Engineer: Which surface of the target does the binder cover?

Analyst: A mostly helical patch on the bacterial Clp protease adapter protein ClpS, where charged side chains lie among hydrophobic ones, along with some neighbouring loop residues. The structures we discuss, and every gain, loss or lack of change in binding, are computed rather than measured.

Engineer: The binder is a nanobody, and numbering runs sequentially along each chain, not by an antibody scheme.

The target is: MAVLLHNDDYTTMEFVIEVLIRFFKRTPEESVKIMLSVHERGSGVAGVYPAEIAETKVSQVMDYAKASGFPLRATTEPA

The starting nanobody is: QVQLVESGGGLVQPGRSLRLSCAASGYSLVFSFLAWYRQAPGKQRELVASITSSGIKEYADSVKGRFTISRDNGKNTVYLQMNSLKPEDTAVYYCNVNDDDYWGQGTQVTVSS

Predicted structure:
């Protein structure tokens, strides 16, 4: 299962990068590339996991975004 | 190589203040979730304070109103200002980056008369 992050007009680029590093353990360089994909293409793959882990990642991201005041959305899809 | 170096610990009397610093080298903190943890002898390590890359701060109830976390991305450093220190604050204090990615070696804070 792939975890996707989705673009919106309010979530900052810096927050997307933080989420990728903190929850998906991406390097800063990878995180910038994925953040640019989210911005330019509307979405980007944060990582690929077994289904239960992917759903946990989605919940962690959406809870953190809500607590931080951002409308960032995450979803899963078959990879 | 990533290094986190804590400083500012020591022995102080109750009611006094200390400022802890944690300077990183080999890794930029600018996008990082940063935290201070502490561990007293015979106790589990506990979260004291955290700060997001956007500056949102959270505190353990036991330190709220007395401790302040801050960050200086230009100096690649996170701080913990500890006011009104109590004997119960005695512990080794650790800085932490991105939950489980990097840990400092710790600095001892002892509050005793």
């Amino acid at each position: 299962m792939a975890v996707l992050l989705h673009n919106d007009d309010y979530t900052t680029m810096e927050f997307v990068i933080e989420v990728l590093i903190r929850f998906f353990k991406r390097t800063p360089e990878e995180s910038v590339k994925i953040m640019l994909s989210v911005h330019e293409r509307g979405s980007g793959v944060a990582g690929v996991y077994p289904a239960e882990i992917a759903e946990t990642k989605v919940s962690q991201v959406m809870d953190y975004a809500k607590a931080s005041g951002f409308p960032l959305r995450a979803t899963t899809e078959p990879a | 190589q990533v290094q986190l170096v804590e400083s500012g610990g020591g022995l102080v009397q109750p009611g006094r203040s200390l400022r802890l610093s944690c300077a990183a080298s080999g890794y930029s903190l600018v996008f990082s979730f940063l935290a201070w943890y502490r561990q007293a002898p015979g106790k589990q390590r506990e979260l004291v304070a955290s700060i997001t890359s956007s500056g949102i701060k959270e505190y353990a109830d036991s330190v709220k109103g007395r401790f302040t976390i801050s960050r200086d991305n230009g100096k690649n450093t996170v701080y913990l200002q500890m006011n009104s220190l109590k004997p119960e604050d005695t512990a080794v204090y650790y800085c932490n980056v991105n939950d489980d990615d990097y840990w400092g070696q710790g600095t001892q804070v002892t509050v005793s008369s």

How do they meet?

Analyst: In the binder's CDR1, F31 rests on target E14 and I17, and F33 on target R22. In CDR2, S53 hydrogen-bonds to target E18, while T52 and I56 lie against target Y64 and S68, respectively. In CDR3, the backbone of N98 hydrogen-bonds to target K25, D99 forms a salt bridge with target R22, and D101 forms one with K25. Each step mutates the binder and is compared with the incumbent, the best design so far.

Engineer: What does Y27L do?

Analyst: It is predicted to impair binding. The CDR1 tyrosine only grazes target I21, yet with leucine there is no reliable model of the complex. So light a contact hardly explains the loss, though the ring may help shape the loop.

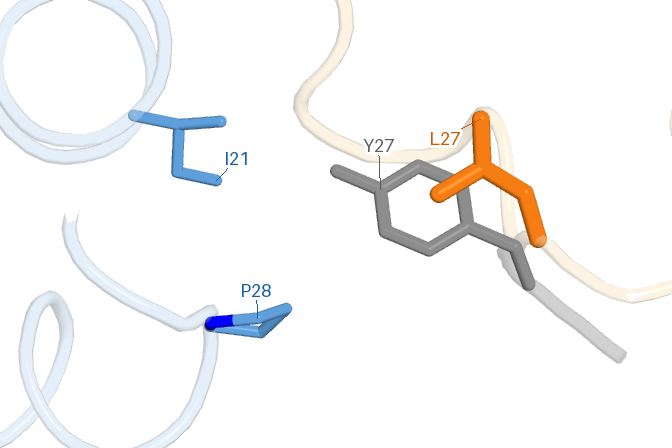
Y27L is shown with target I21 and P28, with the old side chain gray, the new one orange and target residues blue. Each close-up shows one of several predicted models, with close polar atoms joined by dashes; some don't hold up in repeat predictions, and the text doesn't count them.

Engineer: And T52S?

Analyst: That is computed to be highly favorable, and it becomes the incumbent. In CDR2, threonine lies against target Y64, whereas serine only brushes Y64 and E18. Lighter contact is no obvious reason for a gain. Possibly, removing the methyl group lets the surrounding residues settle closer to the target.

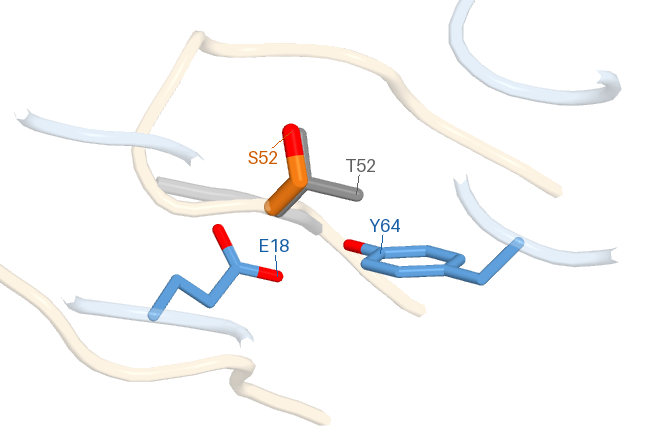
T52S is shown with target E18 and Y64.

Engineer: With S52 carried forward, how does F33Y fare?

Analyst: It is computed to be unfavorable. In the incumbent, this CDR1 phenylalanine sits against target R22 and Y64. Tyrosine keeps those contacts, adds one with target E18 and hydrogen-bonds to R22. More contact does not mean a better prediction here, perhaps because the hydroxyl takes up room that the site cannot easily spare.

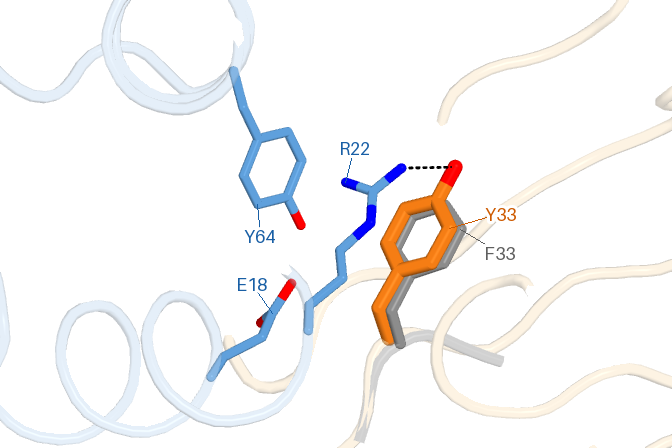
F33Y is shown with target E18, R22 and Y64.

Engineer: What about S52R?

Analyst: It is predicted to impair binding severely. Serine's light touch on target E18 and Y64 gives way to a complex that cannot be modelled with confidence. Arginine could in principle pair with the glutamate, but since serine also outperforms threonine, I infer that space is tight at this position.

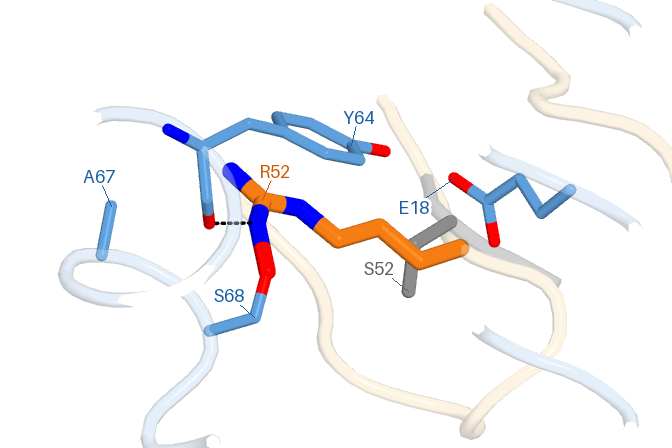
S52R is shown with target E18, Y64, A67 and S68.

Engineer: Next door, what happens with S53H?

Analyst: The mutation is computed to be strongly unfavorable. This CDR2 serine nestles against target E18 and hydrogen-bonds to it through both backbone and side chain. With histidine, no dependable binding arrangement emerges. A small hydroxyl suits a nearby carboxylate, and an imidazole ring probably cannot reproduce that geometry.

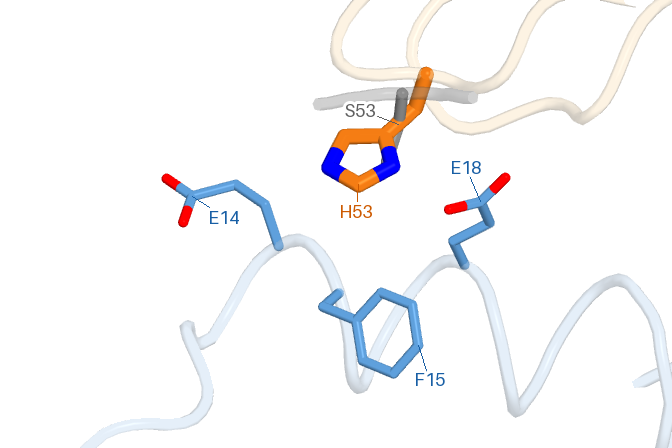
S53H is shown with target E14, F15 and E18.

Engineer: In CDR3, what is the effect of N98D?

Analyst: It is predicted to impair binding. The backbone hydrogen bond to target K25 disappears, and the aspartate lies against target I21 instead, while binder Y27 picks up contact with target P28. The two side chains are nearly the same shape, so the amide itself may help position the loop.

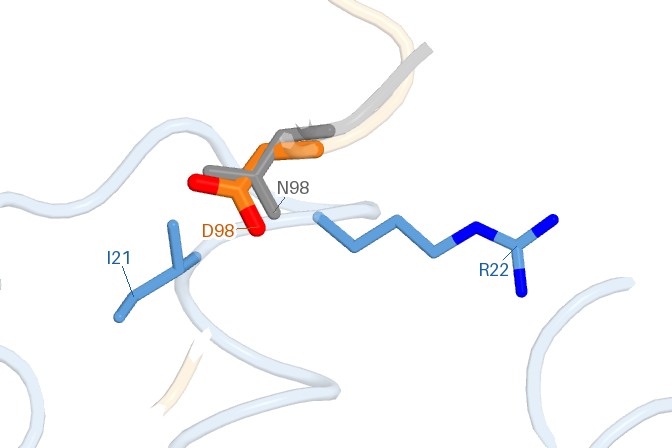
N98D is shown with target I21 and R22.

Engineer: And D99L?

Analyst: The computed effect is very unfavorable. This CDR3 aspartate lies along target R22 and forms a salt bridge with it, and the leucine variant has no convincing docked structure. Leucine is similarly branched but uncharged, which suggests that the charge pairing is what counts.

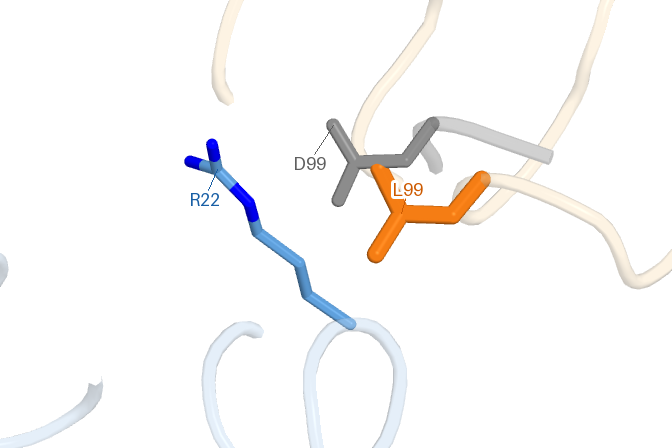
D99L is shown with target R22.

Engineer: How does S32N compare with the incumbent?

Analyst: It is predicted to impair binding greatly. S32 in CDR1 has no persistent contact with the target, yet asparagine leaves the binder's placement uncertain. The contacts offer no explanation. One possibility is that a larger residue disturbs the flanking F31 and F33.

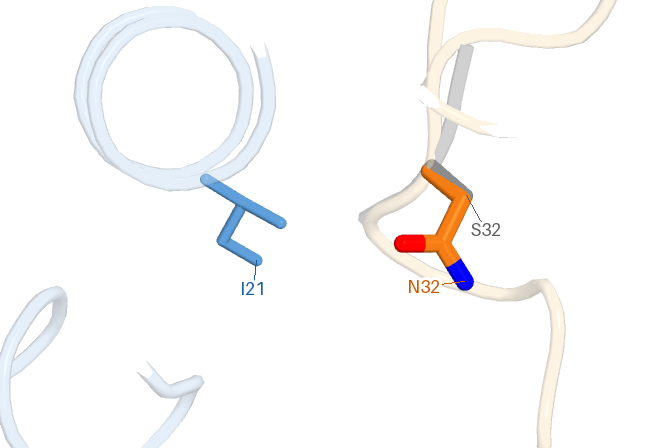
S32N is shown with target I21.

Engineer: What comes of F31R?

Analyst: It is computed to be markedly unfavorable. The CDR1 phenylalanine covers target E14 and I17, whereas arginine leaves both for target I21 and makes no salt bridge with E14. A broad nonpolar ring likely suits the isoleucine and the glutamate's aliphatic stem better than a flexible, charged chain does.

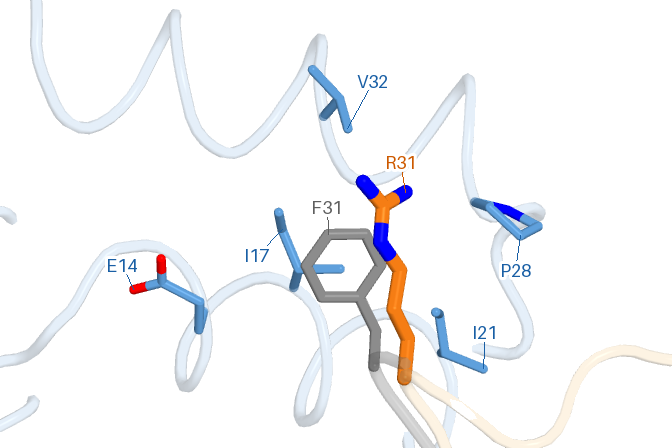
F31R is shown with target E14, I17, I21, P28 and V32.

Engineer: And F33W?

Analyst: Tryptophan is predicted to impair binding. It retains phenylalanine's contacts with target R22 and Y64 and reaches target E18, as tyrosine does. Both larger aromatics touch more and fare worse, so phenylalanine seems the best size of the three.

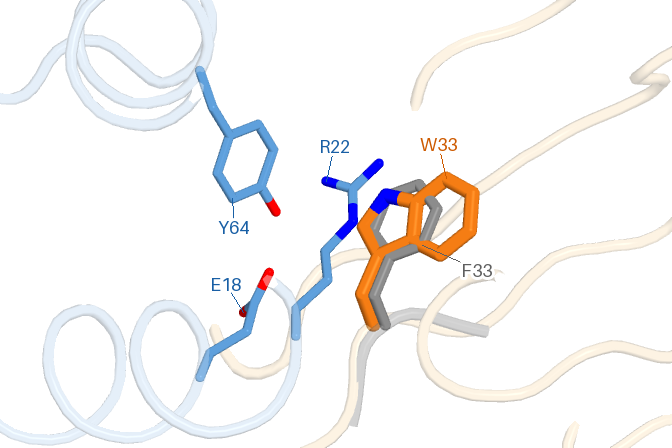
F33W is shown with target E18, R22 and Y64.

Engineer: What does S54I do?

Analyst: It is predicted to improve binding, so the incumbent now carries T52S+S54I. The CDR2 serine only skims target F15, E18 and F70, while isoleucine sits firmly against target E14 and F70. The gain plausibly comes from burying a hydrophobic side chain beside the aromatic ring of F70, a loop residue that serine is too short to cover.

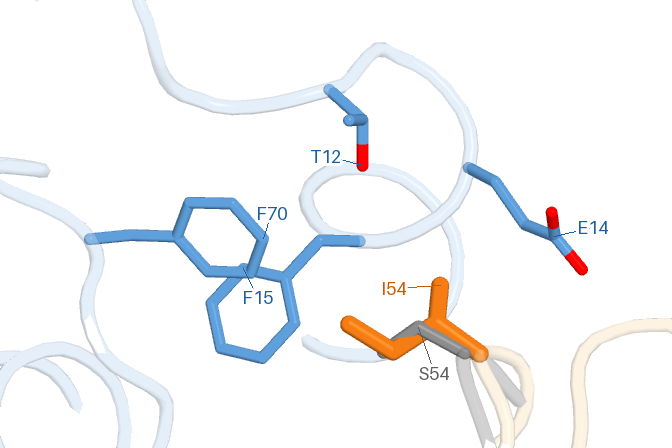
S54I is shown with target T12, E14, F15 and F70.

Engineer: On that background, how about S53Y?

Analyst: It is computed to be highly unfavorable. In place of serine's hydrogen bonds to target E18, we get no trustworthy model of the complex. Tyrosine has a hydroxyl too, but at the far end of a ring, presumably too distant from the backbone to serve the same purpose.

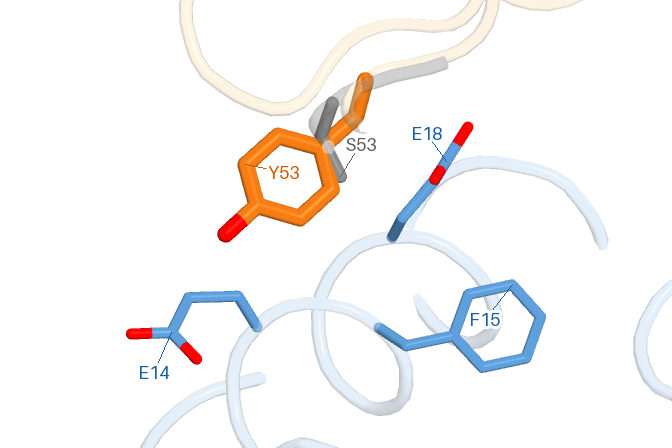
S53Y is shown with target E14, F15 and E18.

Engineer: And S53T?

Analyst: This is also predicted to impair binding sharply. Threonine stays against target E18, keeps the backbone hydrogen bond and adds contact with target E14, but the side-chain hydrogen bond is gone. Its methyl group may turn the hydroxyl away. Apparently the hydroxyl has to be precisely placed, with little bulk around it.

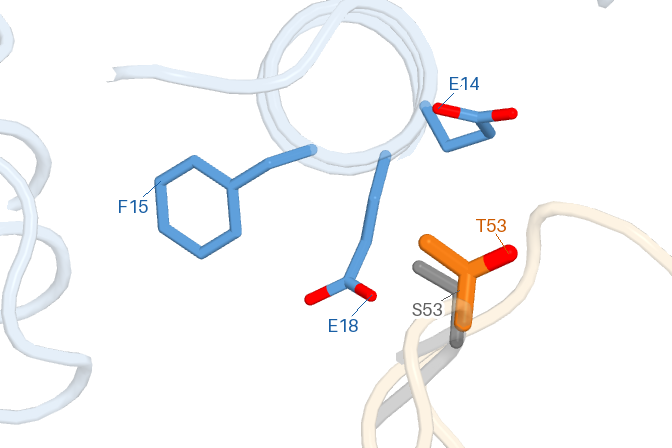
S53T is shown with target E14, F15 and E18.

Engineer: What is the outcome for N98G?

Analyst: Glycine is computed to be strongly unfavorable. The backbone hydrogen bond to target K25 survives, so the contacts leave the loss unexplained. Removing the side chain could make CDR3 more flexible, which would fit the idea that asparagine supports the loop's shape.

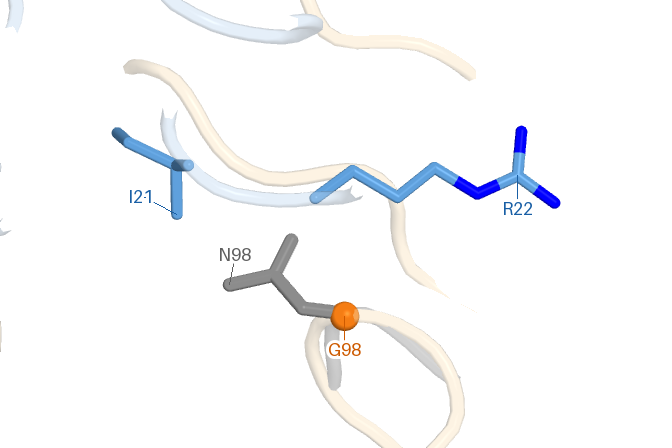
N98G is shown with target I21 and R22.

Engineer: What does S52R do now that I54 is present?

Analyst: It is again predicted to impair binding severely. Serine makes only glancing contact with target E18 and Y64, and arginine once more yields no credible docked structure. The nearby isoleucine does not appear to make a long, charged side chain any easier to accommodate.

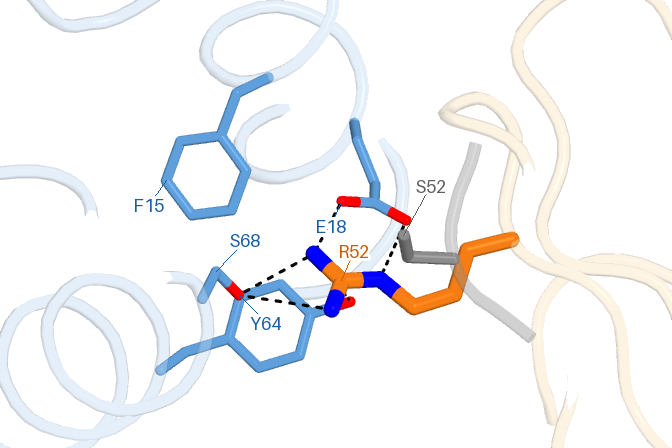
S52R is shown with target F15, E18, Y64 and S68.

Engineer: How does N98S fare?

Analyst: It is computed to be unfavorable. Serine keeps the backbone hydrogen bond to target K25 and adds contact with target R22. Elsewhere in the binder, Y27 meets target P28 and the D99 backbone hydrogen-bonds to K25, but D100 and D101 lose their salt bridges to that lysine. Those losses may outweigh the gains. Taken with aspartate and glycine, this suggests that asparagine organizes CDR3 best.

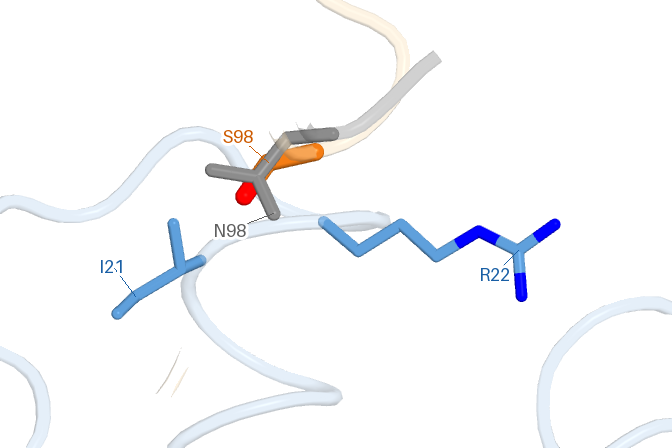
N98S is shown with target I21 and R22.

Engineer: What about K57T?

Analyst: It is predicted to leave binding essentially unchanged, and the incumbent keeps K57. Neither lysine nor threonine at this CDR2 position makes lasting contact with the target, which is probably why removing the charge matters so little.

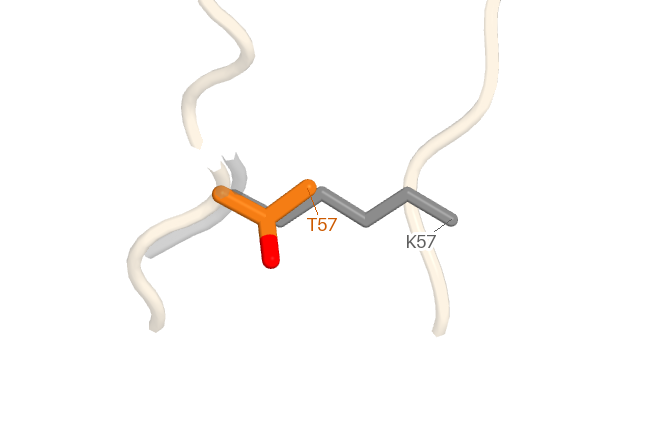
K57T is shown, with no target residue close enough to be drawn.

Engineer: And S53K?

Analyst: The mutation is computed to be very unfavorable. Serine's close hydrogen bonding to target E18 is replaced by a complex with no well-defined arrangement. Lysine's charge complements glutamate, but its amine sits at the end of a long chain. As with histidine, tyrosine and threonine, the likely problem is fitting anything larger than serine.

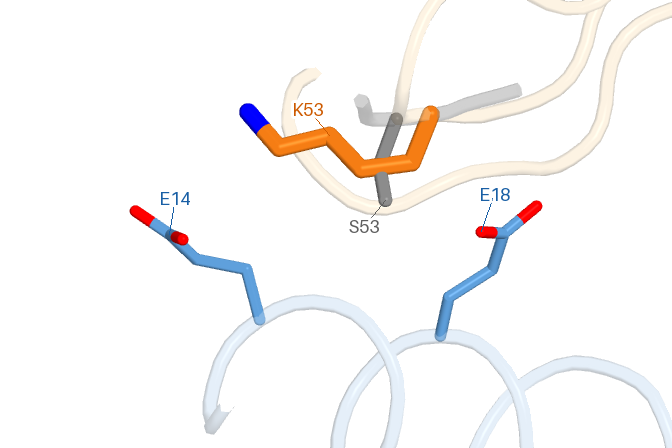
S53K is shown with target E14 and E18.

Engineer: Which design is best overall?

Analyst: The one with T52S+S54I. It is predicted to improve binding greatly over the start, and its interface is modelled with confidence.

Its sequence is: QVQLVESGGGLVQPGRSLRLSCAASGYSLVFSFLAWYRQAPGKQRELVASISSIGIKEYADSVKGRFTISRDNGKNTVYLQMNSLKPEDTAVYYCNVNDDDYWGQGTQVTVSS

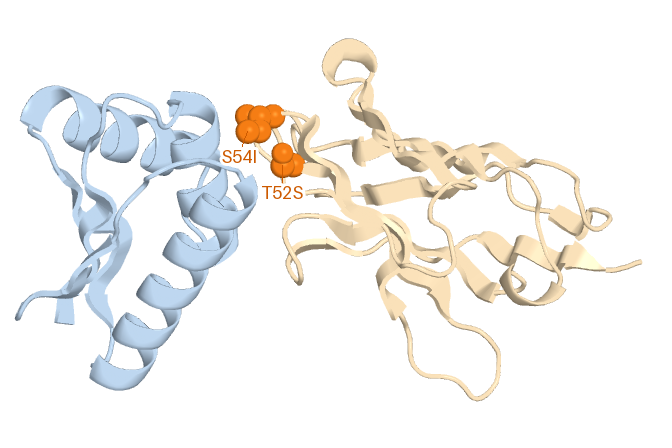
The whole final complex is shown with the target pale blue, the binder pale orange and the side chains that differ from the start as orange spheres.

Engineer: So what does this target want from a binder?

Analyst: The predictions favor snug nonpolar packing around precisely placed polar groups. In CDR1, that means phenylalanine at 31 over target E14 and I17, and phenylalanine at 33 against target E18, R22 and Y64. In CDR2, they favor a small serine at 52, serine at 53 to hydrogen-bond with target E18, and hydrophobic isoleucine at 54 against target E14 and F70. Binder I56 rests on target S68, though no step tests it.

In CDR3, they favor asparagine at 98, with its backbone bonded to target K25, and aspartate at 99 paired with target R22. Binder D100 and D101, also untested, form salt bridges with K25.

The predictions argue against extra bulk at binder positions 32, 33, 52 and 53, against replacing Y27 with leucine or N98 with aspartate, glycine or serine, and against removing the charge at 99. They also discourage placing a long, positive side chain at 31, 52 or 53 simply because a target glutamate is nearby.